A tryptophan on a surface helix, with a second one a turn further along, is the most distinctive feature of this site: two broad aromatic side chains beside a strand whose backbone can pair with a strand from a binder. The target is N-acetyltransferase GCN5 from Bacteria, a member of a family that moves acetyl groups from acetyl-CoA onto amines. The binder is a minibinder of 82 residues. All structures here are computed, and every reported effect rests on an interface score from a structure prediction model, not on a measurement.

Target sequence: MRGEPGTILGFIKMGPVDFDLPPDQPTDDAVELHQLYVAEAAKGTGVAAALMDWGIAWARARASILYLSVFVDNDRAQAFYRRYGFVDVGRNAFRVGNHIDEDRFFRLDL

Starting binder sequence: RKKPFNNLHTALIFNGKGNEILITIDGDNPDPAIDFLIEEGPDLLSKLKEPDVEVEIDIDDDDDDETIKRKAREEIEKVIEQ

The predicted pose of the binder on its target:
Amino acid sequence: MRGEPGTILGFIKMGPVDFDLPPDQPTDDAVELHQLYVAEAAKGTGVAAALMDWGIAWARARASILYLSVFVDNDRAQAFYRRYGFVDVGRNAFRVGNHIDEDRFFRLDL
Amino acid sequence: RKKPFNNLHTALIFNGKGNEILITIDGDNPDPAIDFLIEEGPDLLSKLKEPDVEVEIDIDDDDDDETIKRKAREEIEKVIEQ
């Protein structure tokens, strides 16, 4: 399959918490799932699950809490995260810039 | 150029060849390296022979986007040559 061997099927990016959480949410022992990307051709193939499994293991080795944000209208992503045990803990408290998307913060206790 | 551990970003990338590329980026501005790998790196990544590859990219505070992309390319090229 010419041109396909180097194609990115998906990636997950993990790092420190970089957003403002509601005041009742701790950040001292927490990490963040910054991005989970799956290419259209790879959707439904198990790539998202494999990336999430890796990301949760990464987080469990480093922290007691894993946070992410997800767009409020993205029902499919929210359902996917809930299957892993994430719970909705509120929305973005603040956005700076030219456009405000409404996101929900999800939390997984590790 | 020592950075706090809280600036460490880690990415796992799957490519179409079945490789799993683990990339650790130490620095405040990780996105140009990720962008390079997604947009400009697919041919380079296709040359990886091992399924489990680890790459570490150290970003200095003053590195511009082009320097960060060059560093990413150089580290992946080192792994390909192994």
């Amino acid at each position: 399959m010419r041109g396909e061997p180097g194609t990115i099927l998906g990636f997950i990016k993990m790092g420190p918490v970089d957003f403002d959480l509601p005041p009742d949410q701790p950040t001292d022992d927490a990490v963040e799932l910054h991005q989970l990307y799956v290419a259209e051709a790879a959707k439904g193939t198990g790539v998202a699950a494999a990336l999430m499994d890796w990301g949760i293991a990464w987080a469990r080795a480093r922290a007691s809490i894993l946070y992410l944000s997800v767009f409020v209208d993205n029902d499919r992503a929210q359902a996917f995260y809930r299957r892993y045990g994430f719970v909705d803990v509120g929305r973005n408290a603040f956005r700076v810039g030219n456009h405000i998307d409404e996101d929900r913060f999800f939390r997984l206790d590790l | 150029r020592k950075k706090p551990f809280n600036n460490l970003h880690t990415a796992l990338i799957f490519n179409g060849k079945g490789n799993e590329i683990l990339i650790t980026i130490d620095g405040d501005n990780p996105d140009p390296a990720i962008d390079f790998l997604i947009e400009e790196g697919p041919d380079l990544l296709s040359k990886l022979k091992e399924p489990d590859v680890e790459v570490e990219i150290d970003i200095d505070d003053d590195d511009d986007d082009e320097t960060i992309k060059r560093k990413a390319r150089e580290e992946i090229e080192k792994v390909i040559e192994q």

The tryptophans are the target's Trp54 and Trp58, and the neighboring target strand runs from Leu9 to Gly15. In the starting model, the binder's first strand lies along it. Binder Thr10, Leu12 and Phe14 form backbone hydrogen bonds with the target's Met14, Ile12, and Leu9 and Gly10, respectively. A binder helix adds Asp31, which forms a salt bridge with the target's Lys13, and Ile34 and Ile38, which rest against the target's Phe11. This design is the first running best.

The first variant combines three substitutions: Leu12 to Asn, Leu37 to Met and Ile38 to Gln. Leu12 lies on the binder's first strand, against the target's Leu51 and Trp54; on the helix, Leu37 only grazes Ile8, while Ile38 covers Phe11. The variant is predicted to impair binding, and the running best stays. The model no longer places any of the three new side chains with confidence. Polar groups at 12 and 38, where nonpolar ones met nonpolar target residues, are a likely reason, though the three changes cannot be separated.

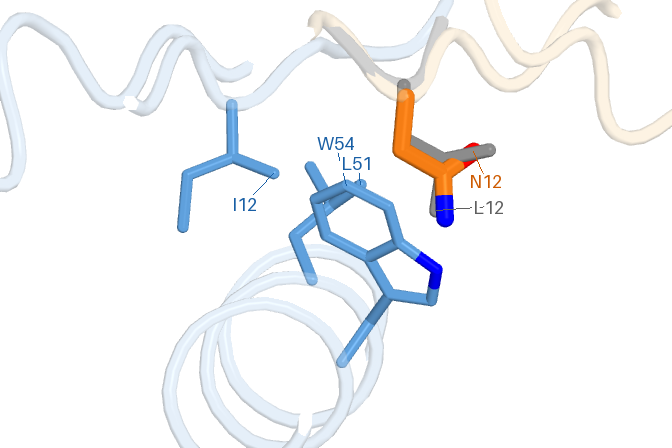
Close-up of Leu12 to Asn, with the old side chain in gray, the new one in orange and the target's Ile12, Leu51 and Trp54 in blue. Only one of the repeated predictions is pictured each time, with dashes for its possible hydrogen bonds; the text goes by what most predictions agree on, which may be fewer bonds.

Next, Leu37 to Val is tried alone on the starting design. This helix residue has only its slight touch on the target's Ile8 to lose. By the score the variant is level with the running best, which is kept. Val37 makes no lasting contact with the target, and the old contact was probably too slight to matter.

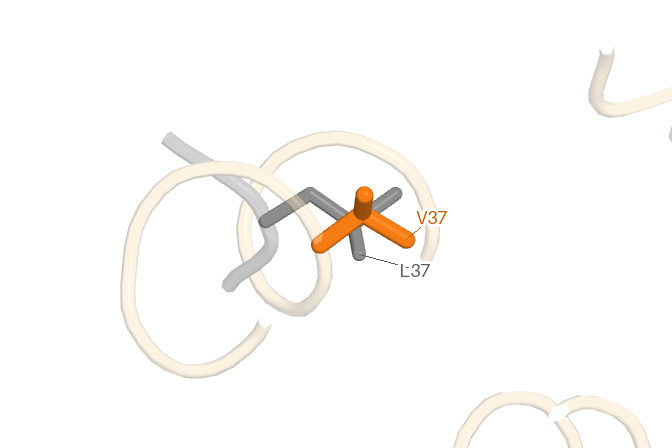
Close-up of Leu37 to Val, with no target residue close enough to be drawn.

Another triple variant carries Leu12 to Glu, Phe14 to Lys and Pro30 to Asp. Besides Leu12, it alters Phe14, which sits on the strand against the target's Ala50 and Leu51, and Pro30, at the helix, which brushes Lys13. The predicted effect is negative, so the starting design remains the reference. None of the new residues has a trustworthy position in the model. Two charged side chains now face a largely nonpolar patch, a plausible cause, but the trio leaves the blame shared.

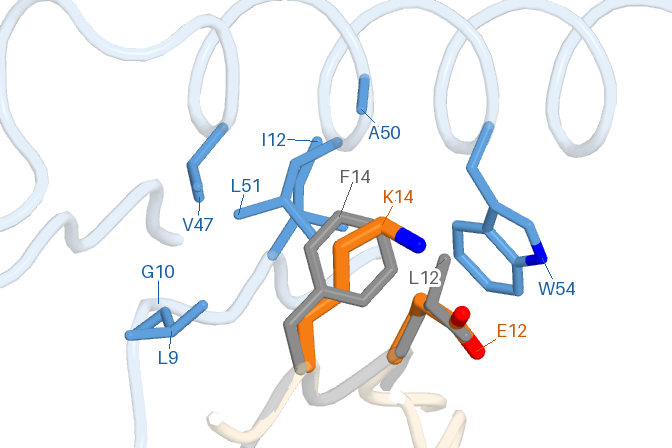
Close-up of Phe14 to Lys and Leu12 to Glu, with target residues including Leu9, Gly10, Ala50, Leu51 and Trp54.

Phe14 to Lys then appears by itself, again on the starting design. The old side chain lies against the target's Ala50 and Leu51, and its backbone bonds to Leu9 and Gly10. Alone, this substitution is inferior by the score, and it is not carried forward. Lys14 has no dependable placement. Exchanging an aromatic ring for a charged chain beside nonpolar Ala50 and Leu51 probably costs more than it returns.

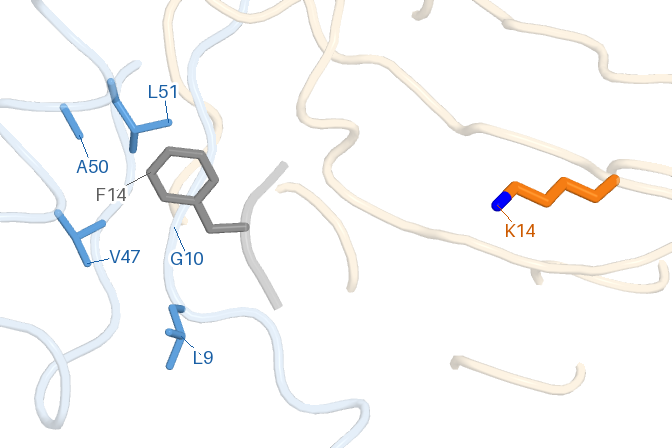
Close-up of Phe14 to Lys, laid onto the earlier design's pose, with the target's Leu9, Gly10, Val47, Ala50 and Leu51.

Leu12 to Phe keeps this strand position nonpolar but makes it larger and aromatic. The leucine it replaces touches the target's Leu51 and Trp54 and pairs with Ile12 through the backbone. The predicted effect is neutral, and the running best is unchanged. The binder moves: Phe12 now meets the target's Ile8 and Phe11, and binder Phe5 gains Val31 and Trp58, while Thr10 loses its backbone bond with Met14. Gains and losses may roughly cancel.

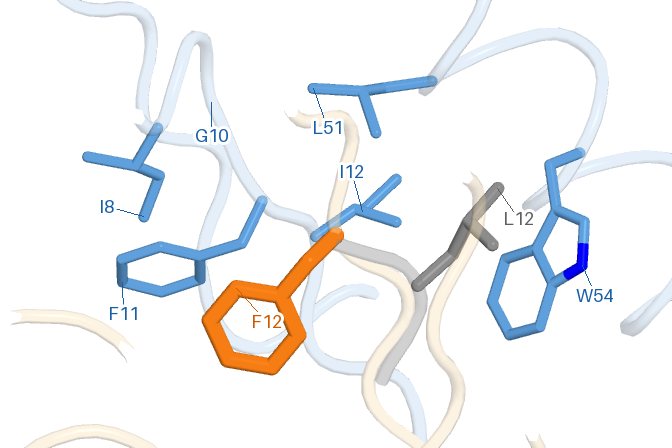
Close-up of Leu12 to Phe, with the target's Ile8, Gly10, Phe11, Ile12, Leu51 and Trp54.

One position earlier on the strand, Ala11 to Leu is tested alone. The small alanine only skims the target's Ile12, Lys13 and Trp54. This variant is predicted to improve binding, and it becomes the running best. Leu11 rests against Lys13, and its larger nonpolar side chain can probably cover more of the target than a methyl group can.

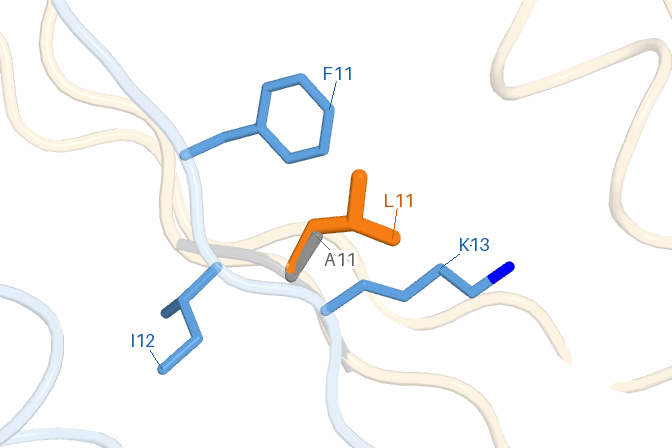
Close-up of Ala11 to Leu, with the target's Phe11, Ile12 and Lys13.

On that design, a variant makes Leu11 to Val, Lys17 to Leu and Asp31 to Tyr. Leu11 touches the target's Lys13; Lys17, in a loop, sits by Pro5 and bonds to it through the backbone; Asp31 holds its salt bridge with Lys13. The combination is inferior by the score and is dropped. No new side chain is placed with confidence. Tyrosine cannot supply the negative charge that paired with Lys13, which may contribute, but the other two changes could matter as much.

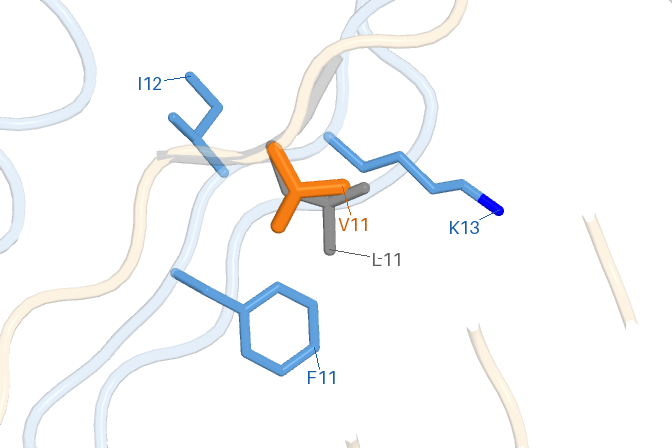
Close-up of Leu11 to Val, with the target's Phe11, Ile12 and Lys13.

The following variant joins Leu12 to Val, Ile13 to Ser and Asp31 to Glu. In the running best, Leu12 touches the target's Leu51 and Trp54, Ile13 touches Ile8 and Phe11, and Asp31 pairs with Lys13. The score barely separates the two designs, and the running best stays. Yet the binder adopts a different pose, in which none of the three new residues keeps a lasting target contact. The listed contacts do not explain why the score holds.

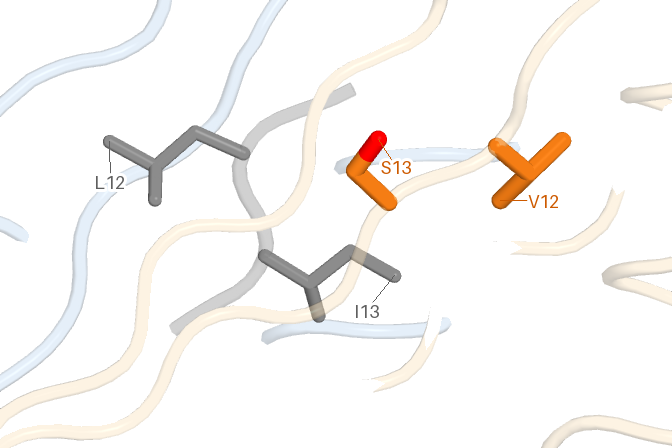
Close-up of Leu12 to Val and Ile13 to Ser, with the old binder laid onto the new pose and no target residue close enough to be drawn.

Lys3 to Tyr changes a loop residue near the start of the binder, one with no lasting contact to the target. The prediction shows no real change, and the substitution is not kept. Tyr3 finds no steady partner either, although binder Pro42 loses its contact with the target's Gly6. A residue away from the interface has little direct influence to exert.

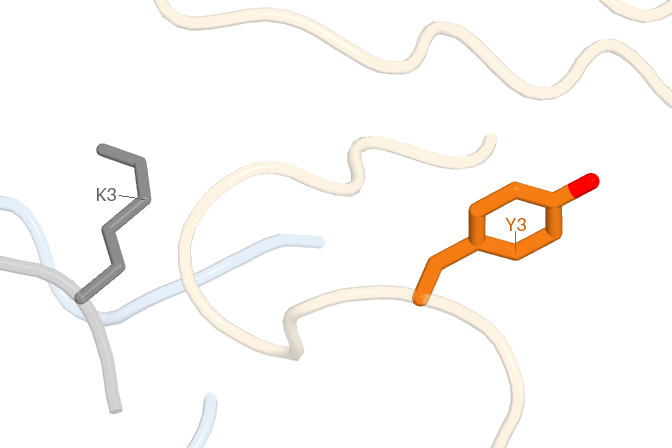
Close-up of Lys3 to Tyr, with the old binder laid onto the new pose and no target residue close enough to be drawn.

Still on the Leu11 design, a variant brings together Thr10 to Val, Asn15 to Ala and Leu37 to Met. Thr10 bonds to the target's Met14 through the backbone and touches Trp54 and Trp58; Asn15, at the strand's end, skims residues from Pro5 to Leu9; Leu37 brushes Ile8. The predicted effect is strongly positive, and all three substitutions enter the running best. The strand has slipped by one residue: the backbone bonds to Met14, Ile12, and Leu9 and Gly10 now come from binder residues 9, 11 and 13. Val10 meets Phe11 and Lys13, Leu11 takes over Leu51 and Trp54, and Ala15 bonds to Gly6 and Thr7 through its backbone. Met37 touches nothing steadily. The new register probably suits the nonpolar side chains better, but which substitution causes it is unresolved.

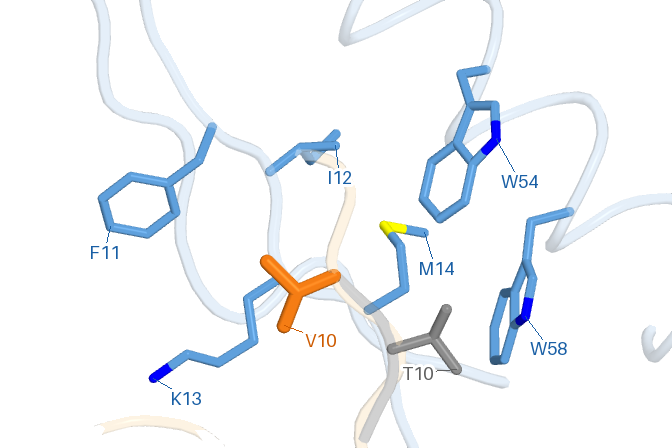
Close-up of Thr10 to Val, with the target's Phe11, Ile12, Lys13, Met14, Trp54 and Trp58.

From this new reference, Pro4 to Tyr, Gly41 to Arg and Leu45 to Val are made together. Loop residue Pro4 grazes the target's Pro16, while on the helix Gly41 grazes Gly6 and Leu45 sits firmly against it. The variant is far inferior by the score, and the running best stands. All three new residues lack steady contact with the target, though binder Ile13 gains Phe11. Valine's smaller side chain may leave Gly6 uncovered, but the size of the drop cannot be pinned on one change.

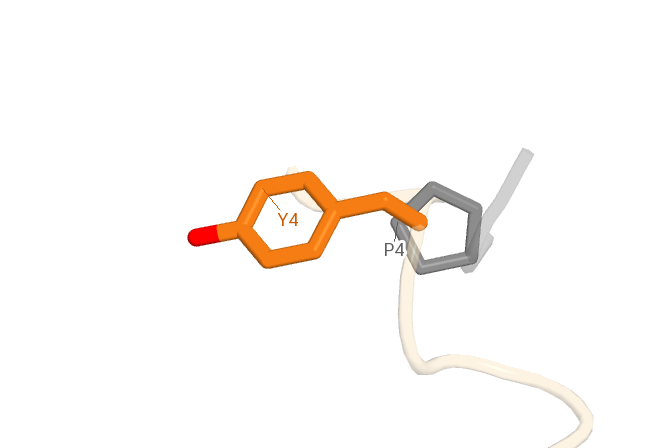
Close-up of Pro4 to Tyr, with the old binder laid onto the new pose and no target residue close enough to be drawn.

Pro4 to Asn, Phe14 to Glu and Glu20 to Trp form the next variant. Pro4 still only skims Pro16; Phe14 now lies over the target's Gly6, Thr7 and Ile8; Glu20, on the binder's second strand, touches Leu9. Binding is predicted to be greatly impaired, and nothing is carried forward. The contacts look busy: the Glu14 side chain bonds to the backbone of Gly6 and Thr7, Trp20 reaches Val47, and binder Lys2 forms a salt bridge with Asp28. They do not account for the loss, though a charge replacing the aromatic ring at 14 is a reasonable suspect.

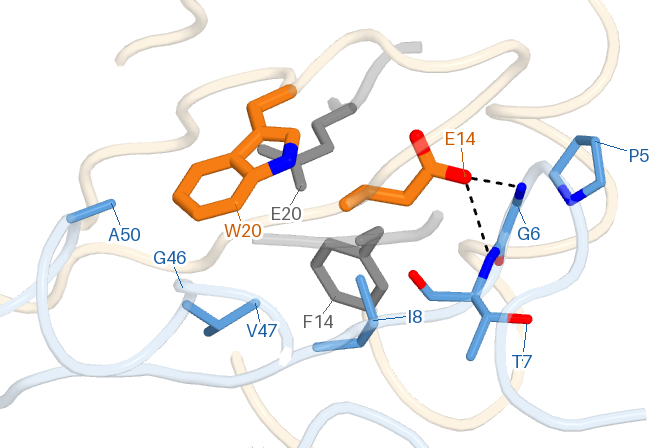
Close-up of Phe14 to Glu and Glu20 to Trp, with target residues including Gly6, Thr7, Ile8, Val47 and Ala50.

A further variant sets Leu11 to Ile, Ile13 to Leu and Phe14 to Lys on the same running best. Leu11 touches the target's Leu51 and Trp54, Ile13 touches Leu9 and Leu51, and both hold the strand pairing; Phe14 covers Gly6, Thr7 and Ile8. The predicted effect is strongly negative, and the running best is retained. Contacts move along by a residue: Ile11 now meets Ile8 and Phe11, Leu13 meets Gly6, Thr7 and Ile8, and Lys14 bonds to Thr7 through its backbone and rests on Leu9. Losing the ring at 14 for a charge again fits the result, without being isolated here.

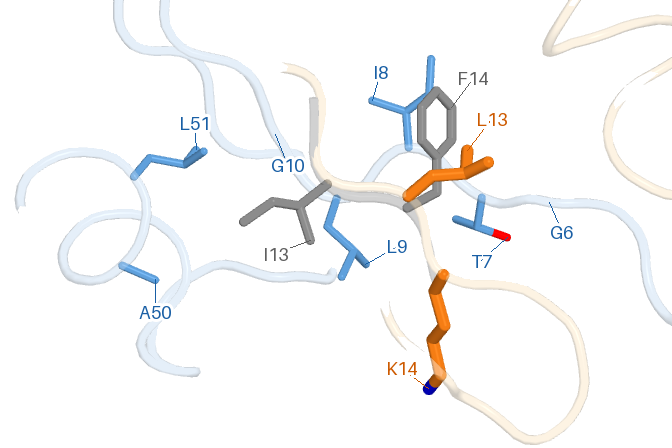
Close-up of Phe14 to Lys and Ile13 to Leu, with target residues including Gly6, Thr7, Ile8, Leu9 and Leu51.

Leu8 to Thr, Glu20 to Phe and Thr24 to Tyr come next. Leu8 lies against the target's Lys13 and His34, Glu20 against Leu9, and Thr24 skims Trp54. By the score this variant and the running best are about equal, so the latter is kept. Thr8 retains Lys13 but not His34; Phe20 touches Leu9 and Val47; Tyr24 sits on Trp54. The added aromatic contacts may be offset by losses, including that of Pro42 to Gly6.

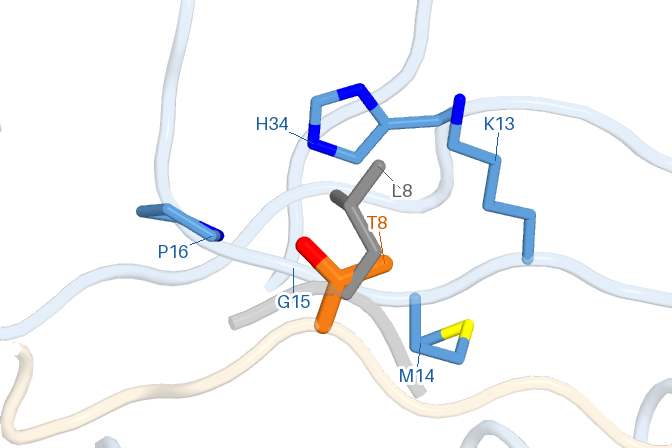
Close-up of Leu8 to Thr, with the target's Lys13, Met14, Gly15, Pro16 and His34.

His9 to Ser is tried alone. This strand residue bonds to the target's Met14 through the backbone and rests on Trp58. The change is predicted to be neutral, and histidine remains. Ser9 keeps both contacts and adds a hydrogen bond to Trp58. The shared backbone bond probably explains much of the similarity.

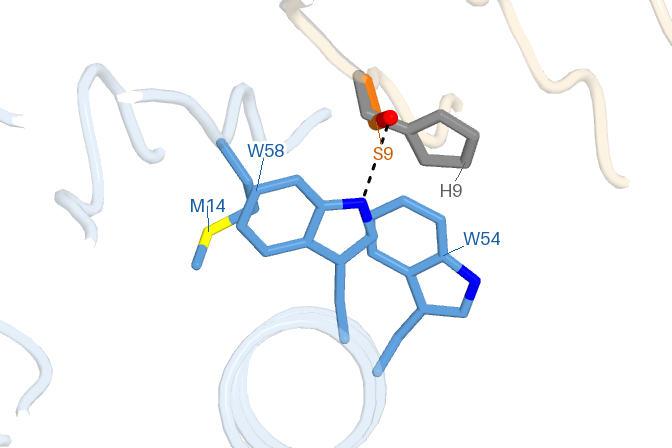
Close-up of His9 to Ser, with the target's Met14, Trp54 and Trp58.

Gly16 to Ser, Glu20 to Asp and Leu45 to Phe are also combined on the running best. Gly16 lightly touches the target's Gly3 and Pro5, Glu20 lies by Leu9, and Leu45 covers Gly6. The variant is on a par with the running best and does not replace it. Ser16 still grazes Pro5, Asp20 trades Leu9 for a salt bridge with Arg2, and Phe45 stays on Gly6. Opposite charges explain the new pairing, and its benefit may be balanced by the lost contact.

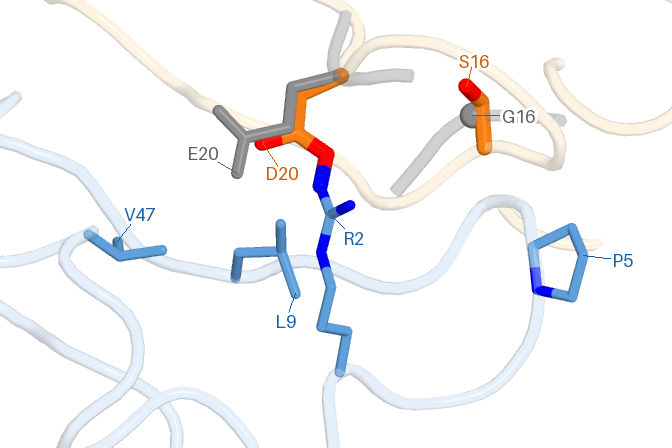
Close-up of Glu20 to Asp and Gly16 to Ser, with the target's Arg2, Pro5, Leu9 and Val47.

The overall best is therefore the design with Thr10 to Val, Ala11 to Leu, Asn15 to Ala and Leu37 to Met, predicted to be far superior to the start.

Final binder sequence: RKKPFNNLHVLLIFAGKGNEILITIDGDNPDPAIDFMIEEGPDLLSKLKEPDVEVEIDIDDDDDDETIKRKAREEIEKVIEQ

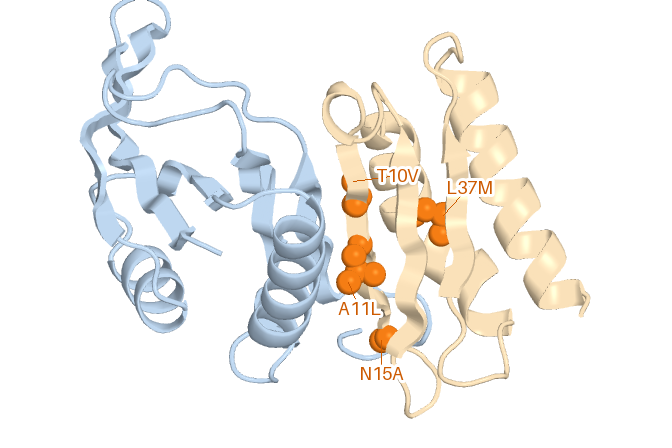
The whole final complex, with the target in pale blue, the binder in pale orange and the side chains that differ from the start as orange spheres.

For this target, the predictions favor a binder strand, residues 8 to 15, paired with the target strand and filled mainly with nonpolar side chains. Position 11 has the clearest support: leucine beats alanine on its own, and in the final pose it reaches the target's Leu51 and Trp54. Position 14 favors phenylalanine. Lysine is worse there even alone in the original pose, and both lysine and glutamate appear in much weaker combinations after the strand slips. Position 12 accepts leucine or phenylalanine, while its polar and charged replacements occur only in losing groups. Valine at 10 and alanine at 15 belong to the strongest gain, but their separate shares are unknown, as is that of methionine at 37, where valine alone changes nothing. Position 9 tolerates histidine or serine.

On the helix, Ile34 and Ile38 offer nonpolar cover for the target's Phe11 and Ile8, and position 45 seems to want a large nonpolar side chain against Gly6: phenylalanine appears in a neutral group, valine in a poor one. An acidic residue at 31 suits the target's Lys13, though the evidence comes only from combinations. What the predictions most clearly advise against is a charge at 14. They also caution that added contacts do not guarantee a better score, and that a strand can slip, giving every side chain a new neighbor.